A tryptophan in a loop, next to a proline and a phenylalanine, is the most distinctive residue of this site, which also takes in a second tryptophan and several charged side chains. The target is an ankyrin repeat domain-containing protein from Gammaproteobacteria, and the binder is a helical miniprotein of 90 residues.

Target: MADRHPPPPGSPSAELIHACVEGSLFGALQALRQGANPNAWRLNEGPALHSALAWPRIVEALLQAGAHPQERNHWCERPLEKLAADYQLSDDADERSRLEQTALLLLRLGGNPHRGSPFWNTPSLKAAMPHVVATVEAEQRAVHLEHAWAARGSVSAKRARL

Starting binder: SIKRLKKELRALLDDAIRENPQSRKVRDTALRIGLAVGTAQAANPGATLDDLKAAVKREVDQAKADLDDDDPEEDQQVLELAAKVEELIA

In silico complex, binder last:
Amino acid sequence: MADRHPPPPGSPSAELIHACVEGSLFGALQALRQGANPNAWRLNEGPALHSALAWPRIVEALLQAGAHPQERNHWCERPLEKLAADYQLSDDADERSRLEQTALLLLRLGGNPHRGSPFWNTPSLKAAMPHVVATVEAEQRAVHLEHAWAARGSVSAKRARL
Amino acid sequence: SIKRLKKELRALLDDAIRENPQSRKVRDTALRIGLAVGTAQAANPGATLDDLKAAVKREVDQAKADLDDDDPEEDQQVLELAAKVEELIA
Repeated sequence: MADRHPPPPGSPSAELIHACVEGSLFGALQALRQGANPNAWRLNEGPALHSALAWPRIVEALLQAGAHPQERNHWCERPLEKLAADYQLSDDADERSRLEQTALLLLRLGGNPHRGSPFWNTPSLKAAMPHVVATVEAEQRAVHLEHAWAARGSVSAKRARL
Repeated sequence: SIKRLKKELRALLDDAIRENPQSRKVRDTALRIGLAVGTAQAANPGATLDDLKAAVKREVDQAKADLDDDDPEEDQQVLELAAKVEELIA
């Protein structure tokens, strides 16, 4: 559990949070190189990841640095739950496209698309972005079928050798 | 619109929490107001904008009634939040 108090002003972790809020990829990468905690909390608002959701490249940088993809914020929202709410509230086509890209990243890490924001009663990610969720579900089914088919083929090859 | 109300209300409540980082009363009031919106919609999927504004207003009034003067500065912070929410839903 990361410290829920804000990092000291001017520290790399404080700069990381600022970059996430402003959407500055350069600022986020610089802060991370300087040792910023990717799990830093914005005071009473939750982890930096929740502030970065509209910025898929910042999200990717946070995840690569060790950000927890399932942590809850002060509204008890996991990242995908907040993302679904942000998407439904956005009227900006570019922002909506970026949020879809972030959704793909988080879904591929095993995020749960079936729950909405608990306090705001917003629809789930599956309801908000059914096409994006369907894409990842189809990818996961295809991988599962490939493994099942390969396992069946492996068993058949064993028998043939015997 | 309901979408606009939720967006503006959430931003206002998050600002209040951020501006009053040590206030449990402000945080609790903000969370209660947010929960009131979700609860009203869950209980009535056909809720209108006016239904949601009424639910918010009821929660604001309850938060003001719950103030007990044990910390006048914190109580004032709650009253300031309440005024901003009332202006938003006017």

Every structure and binding outcome here comes from prediction, not from measurement. At the start, the binder's helix 1 lies along the target's L89, W120 and W75, while helix 2 reaches W75 and F119. All edits are in the binder, and each variant is built on and compared with the parent, the best design so far.

The first variant is R27L, replacing a helix 2 arginine that has no steady hold on the target. Computed binding goes up sharply, and this becomes the parent. The leucine only grazes the target's N44 and H74, but farther along the helix G34 gains a backbone-to-backbone hydrogen bond with the target's W120, V37 packs on that tryptophan, and L35 meets the target's P118. Shedding a long, charged side chain probably lets helix 2 settle closer.

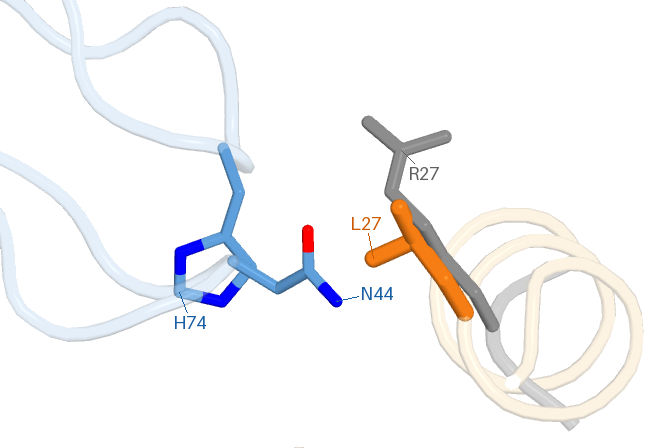
R27L beside the target's N44 and H74, with the old side chain gray, the new one orange and target residues blue. Here and below, any dashes link polar atoms that lie close in one sampled model; the description keeps to bonds found in a majority of the models.

A55V changes a helix 3 alanine that sits off the interface. Computed binding goes up, and the edit is kept. The valine makes no steady contact either. Elsewhere, the binder's R18 trades a salt bridge with the target's E45 for packing on N44, and the binder's P21 loses its hold on L43 and N44. These shifts do not readily explain the gain.

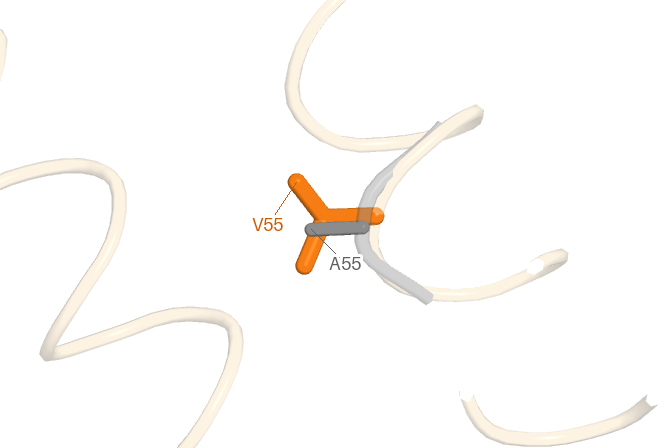
A55V, with no target residue near enough to draw.

Next is D14N+P21A+A42Y. In helix 1, D14 hydrogen-bonds to the target's H74 and W75 and packs on N44; P21 and A42 merely brush the target's L43 and N121, respectively. Computed binding goes down steeply, and no reliable complex emerges. Asparagine keeps aspartate's shape without its charge, which may weaken those bonds, but the other edits could be responsible.

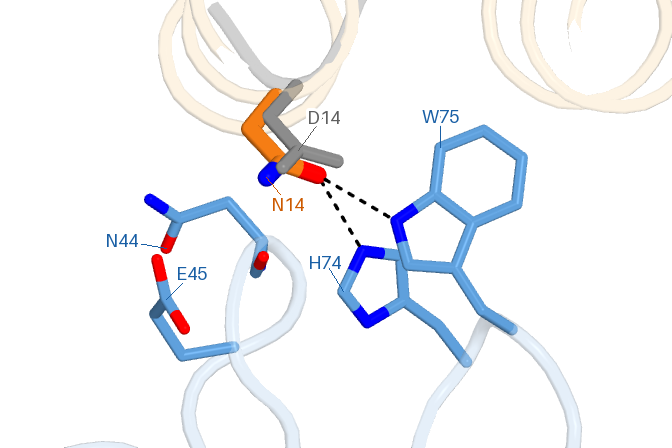
D14N with the target's N44, E45, H74 and W75.

D14S+T39I+A42P changes the same aspartate and two helix 2 residues at the edge of the target's P118 and N121. Again computed binding goes down a long way, with no dependable pose. Serine may be too short to reach the aspartate's partners, and proline could distort helix 2.

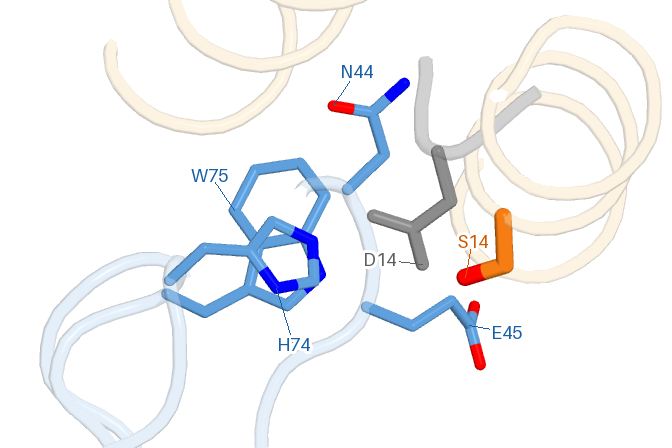
D14S with the target's N44, E45, H74 and W75.

K7M+D14K+R18Y combines D14 with a lysine that skims the target's L89 and an arginine that rests on N44, near the like charge of the target's R42. Computed binding goes far down, and the binder cannot be placed with confidence. Charge reversal at 14 is a plausible cause, though none of these D14 edits is tested alone.

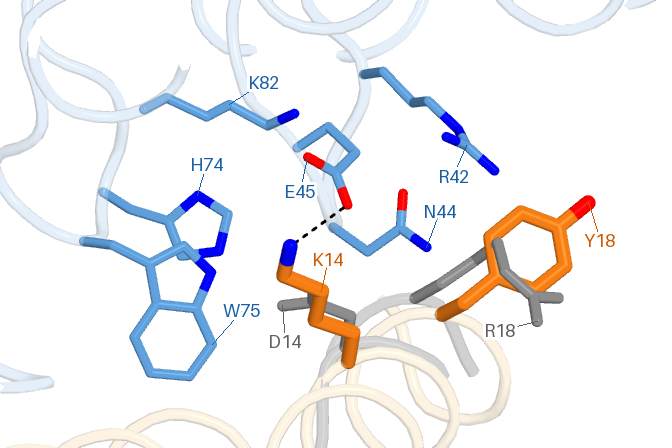
D14K and R18Y near the target's R42, N44, E45, H74, W75 and K82.

S23N+D75N+L88F alters a loop serine and two helix 4 residues, none in steady contact with the target. Up goes computed binding, and all three edits enter the parent. The new side chains also stay clear, and the binder's L13 loses its packing on the target's W75, so the contacts offer no explanation.

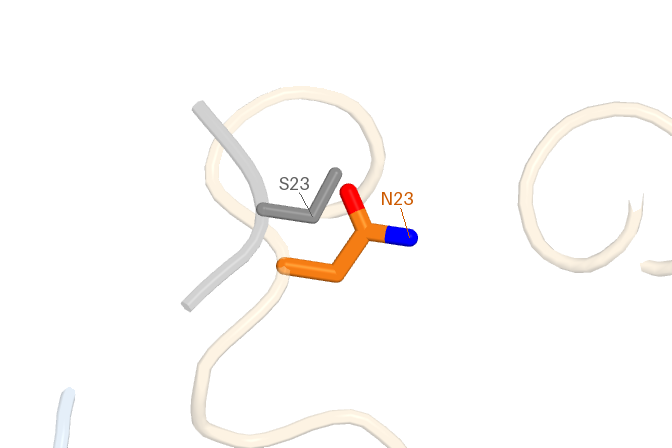
S23N, with no target residue in drawing range.

K6A shortens a helix 1 lysine that packs on the target's L89 and W120 and hydrogen-bonds to the W120 backbone. Computed binding goes down. Alanine scarcely reaches the tryptophan, and the binder's K3 loses its salt bridge to the target's D91. The lysine seems to serve twice, with its hydrocarbon stem for packing and its amine for bonding.

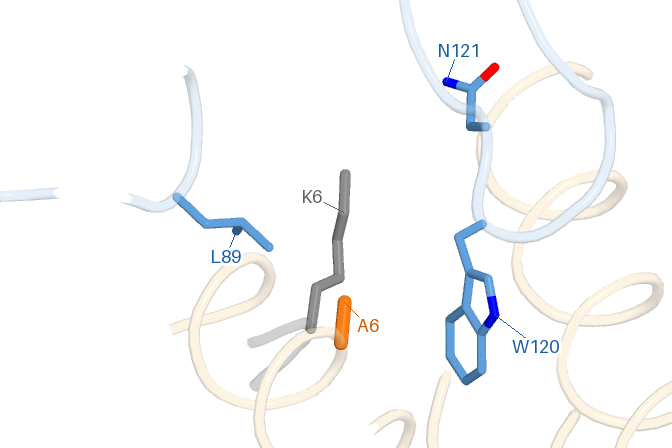
K6A with the target's L89, W120 and N121.

In D14E+Q22N+L31F, D14 again starts bonded to the target's H74 and W75, Q22 has no steady partner, and L31 in helix 2 packs on W75 and F119. This variant sends computed binding down. Glutamate keeps only the W75 bond, N22 grazes the target's L43, and phenylalanine adds contact with H74, while the binder's R10 slips off W75. The larger side chains may crowd this corner.

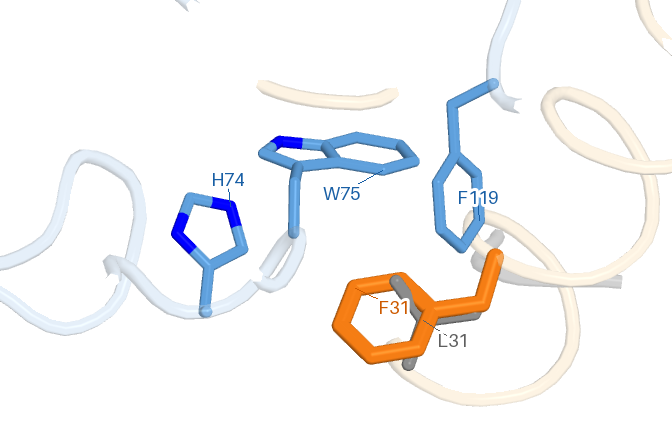
L31F against the target's H74, W75 and F119.

R10V+L27A+L31W changes L31, the currently unengaged L27, and a helix 1 arginine that packs on both target tryptophans and forms a salt bridge with E77, near the like charge of K82. Computed binding goes down heavily, leaving no trustworthy pose. Valine can supply neither arginine's reach nor its charge, and tryptophan may be too large at 31.

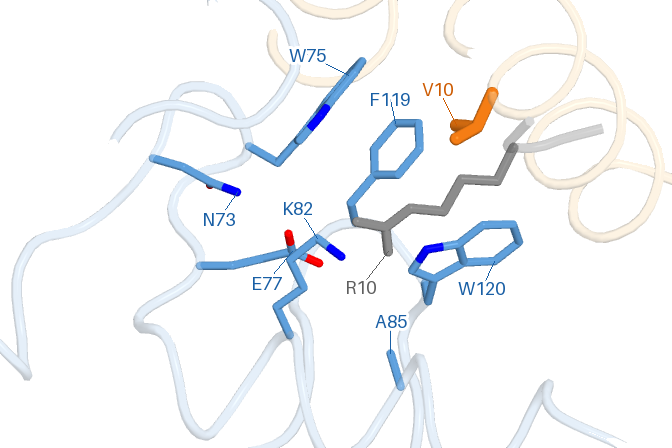
R10V amid the target's W75, E77, K82, F119 and W120.

G38A adds a methyl group where helix 2 passes lightly over the target's P118, W120 and N121. Computed binding goes down by a wide margin. The alanine packs on the target's F119, and the binder's L13 and D14 gain packing on W75, but the G34–W120 hydrogen bond, L35–P118 packing and K3–D91 salt bridge all disappear. Even a methyl apparently props the helix away from the target loop.

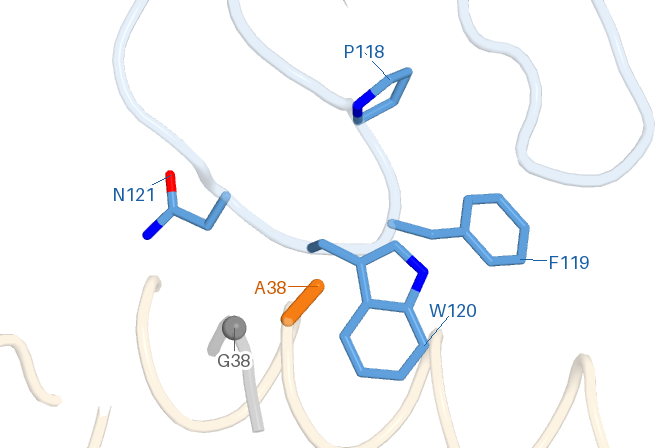
G38A facing the target's P118, F119, W120 and N121.

R10M+V37W+A42Y replaces the arginine paired with the target's E77, the valine resting on W120 and the alanine beside N121. The result is computed binding far down and no credible placement. Methionine cannot make the salt bridge, and two new aromatic rings may obstruct helix 2; these effects cannot be separated.

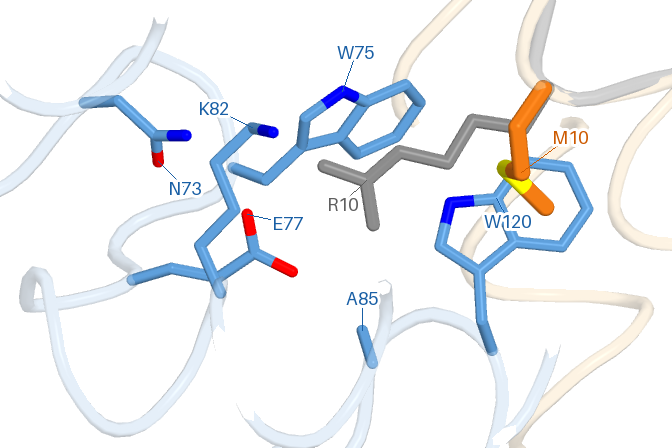
R10M, laid onto the parent's pose, near the target's W75, E77, K82 and W120.

G34W+G38T+Q41T runs along one face of helix 2, where G34 bonds to the target's W120 backbone, G38 skims the same loop and Q41 packs on N121. Computed binding goes down drastically, without a reliable pose. Side chains at the glycine positions probably prevent close approach, as G38A suggests.

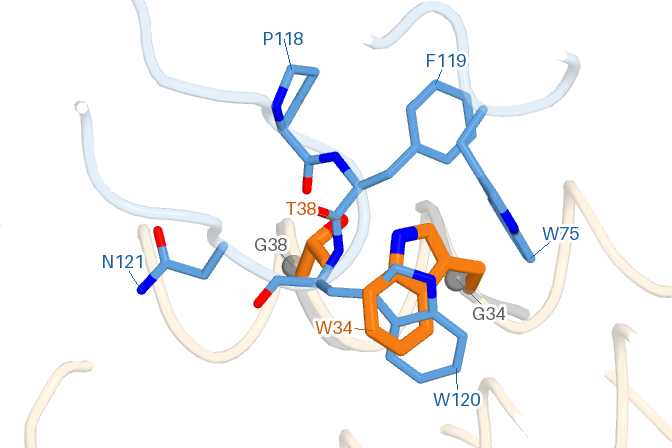
G34W and G38T, laid onto the parent's pose, by the target's W75 and P118 through N121.

D15N+R18P+K57R changes two residues without steady target contacts, plus R18, which sits near the target's R42. Here computed binding goes up, and the variant takes over as parent. N15 and R57 remain unengaged, the proline just touches the target's L43, and the binder's E19 gains a salt bridge with R42. Replacing repulsion with attraction is a likely reason, though R18P is not tested alone.

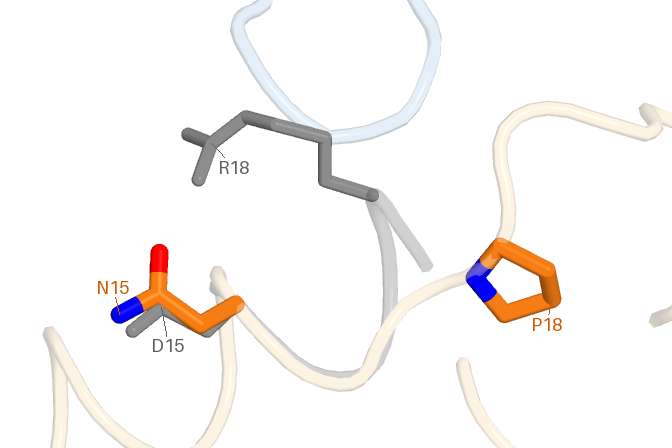
R18P and D15N, with the old binder laid onto the new pose and no target residue close enough to draw.

R10K+I17V+A42M revisits R10, still on both target tryptophans and E77, along with I17, which packs on the target's L43 and N44, and A42 beside N121. Computed binding goes sharply down. Yet lysine keeps the arginine's contacts, valine keeps its packing and adds a backbone hydrogen bond to N44, and methionine packs on the target's P118. The contacts leave this loss unexplained.

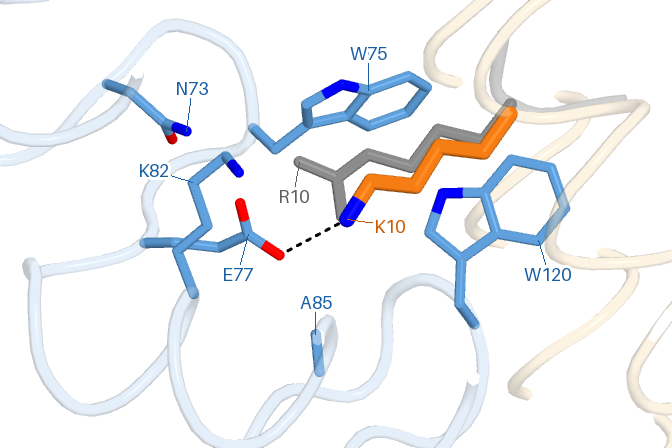
R10K among the target's W75, E77, K82 and W120.

K7R+L31M+L35Q alters the lysine on the target's L89 and the helix 2 leucines that cover W75, P118 and F119. Computed binding goes down substantially. Arginine adds a bond to the L89 backbone, methionine keeps its partners, and the binder's P21 meets the target's P6. However, glutamine loses P118, and the binder's L27, G34 and V37 lose their holds on H74 and W120. A polar residue on this hydrophobic patch may unseat helix 2.

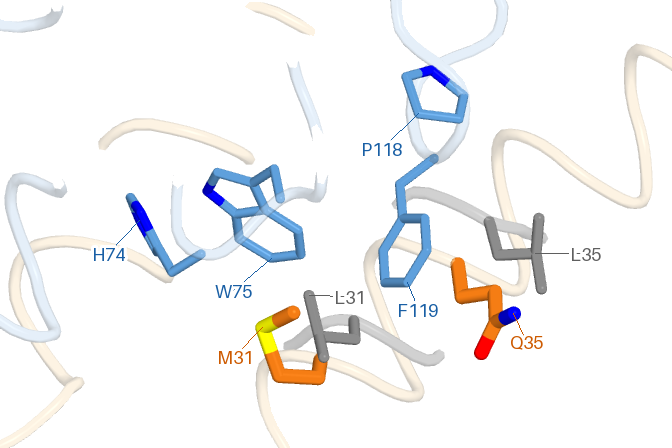
L31M and L35Q with the target's H74, W75, P118 and F119.

N20Y+G38S+T39S changes residues with only glancing contacts: N20 with the target's L43, the others with the loop bearing P118. Computed binding goes down greatly, and no confident complex forms. Serine at 38 would be expected to crowd that loop much as alanine does, though its companions may contribute.

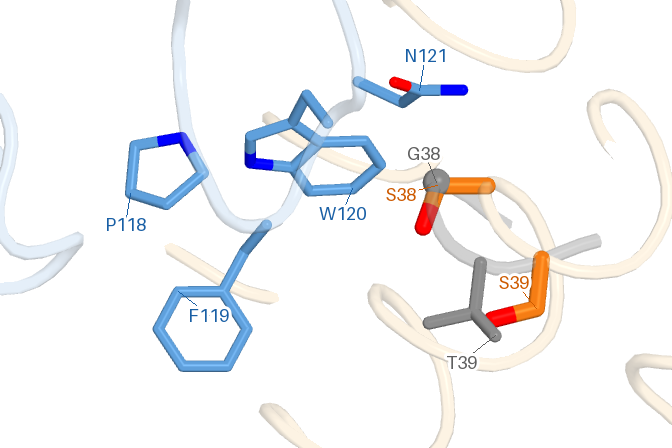
G38S and T39S beside the target's P118, F119, W120 and N121.

The best design overall carries R27L+A55V+S23N+D75N+L88F+D15N+R18P+K57R. Its computed binding is far above the starting binder's, and its interface is predicted with confidence.

Final binder: SIKRLKKELRALLDNAIPENPQNRKVLDTALRIGLAVGTAQAANPGATLDDLKAVVRREVDQAKADLDDDDPEENQQVLELAAKVEEFIA

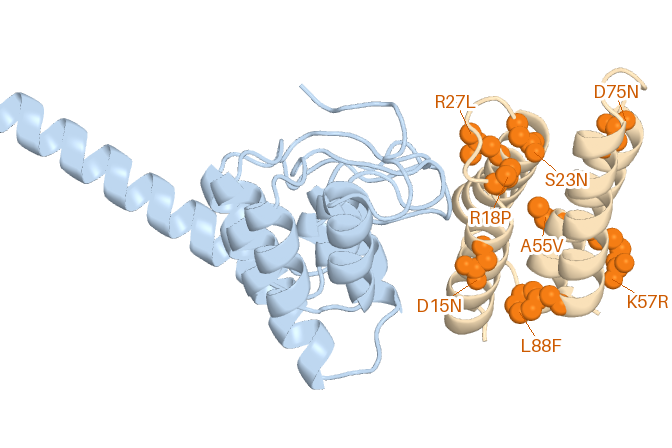
The final complex, with the target pale blue, the binder pale orange and side chains that differ from the start as orange spheres.

The predictions favor a binder that surrounds the target's W120 and W75. On helix 1, that means a long, positive K6 for the W120 backbone, leucines at 9 and 13 for the rings, R10 spanning both tryptophans and pairing with E77, and D14 bonding to H74 and W75. The binder's K3 and K7 cover the target's L89, with K3 also pairing with D91, while I17 and E19 engage the target's R42 to N44.

On helix 2, the predictions favor close approach: glycines at 34 and 38, leucines at 27, 31 and 35, V37 against the target's W120 and Q41 against N121. The clearest things to avoid are a side chain at 38, truncation of K6 and arginine at 27. With less certainty, since these edits come in groups, the predictions also disfavor replacing R10 or D14, bulk at 31, 34 or 42, polarity at 35, and positive charge facing the target's R42.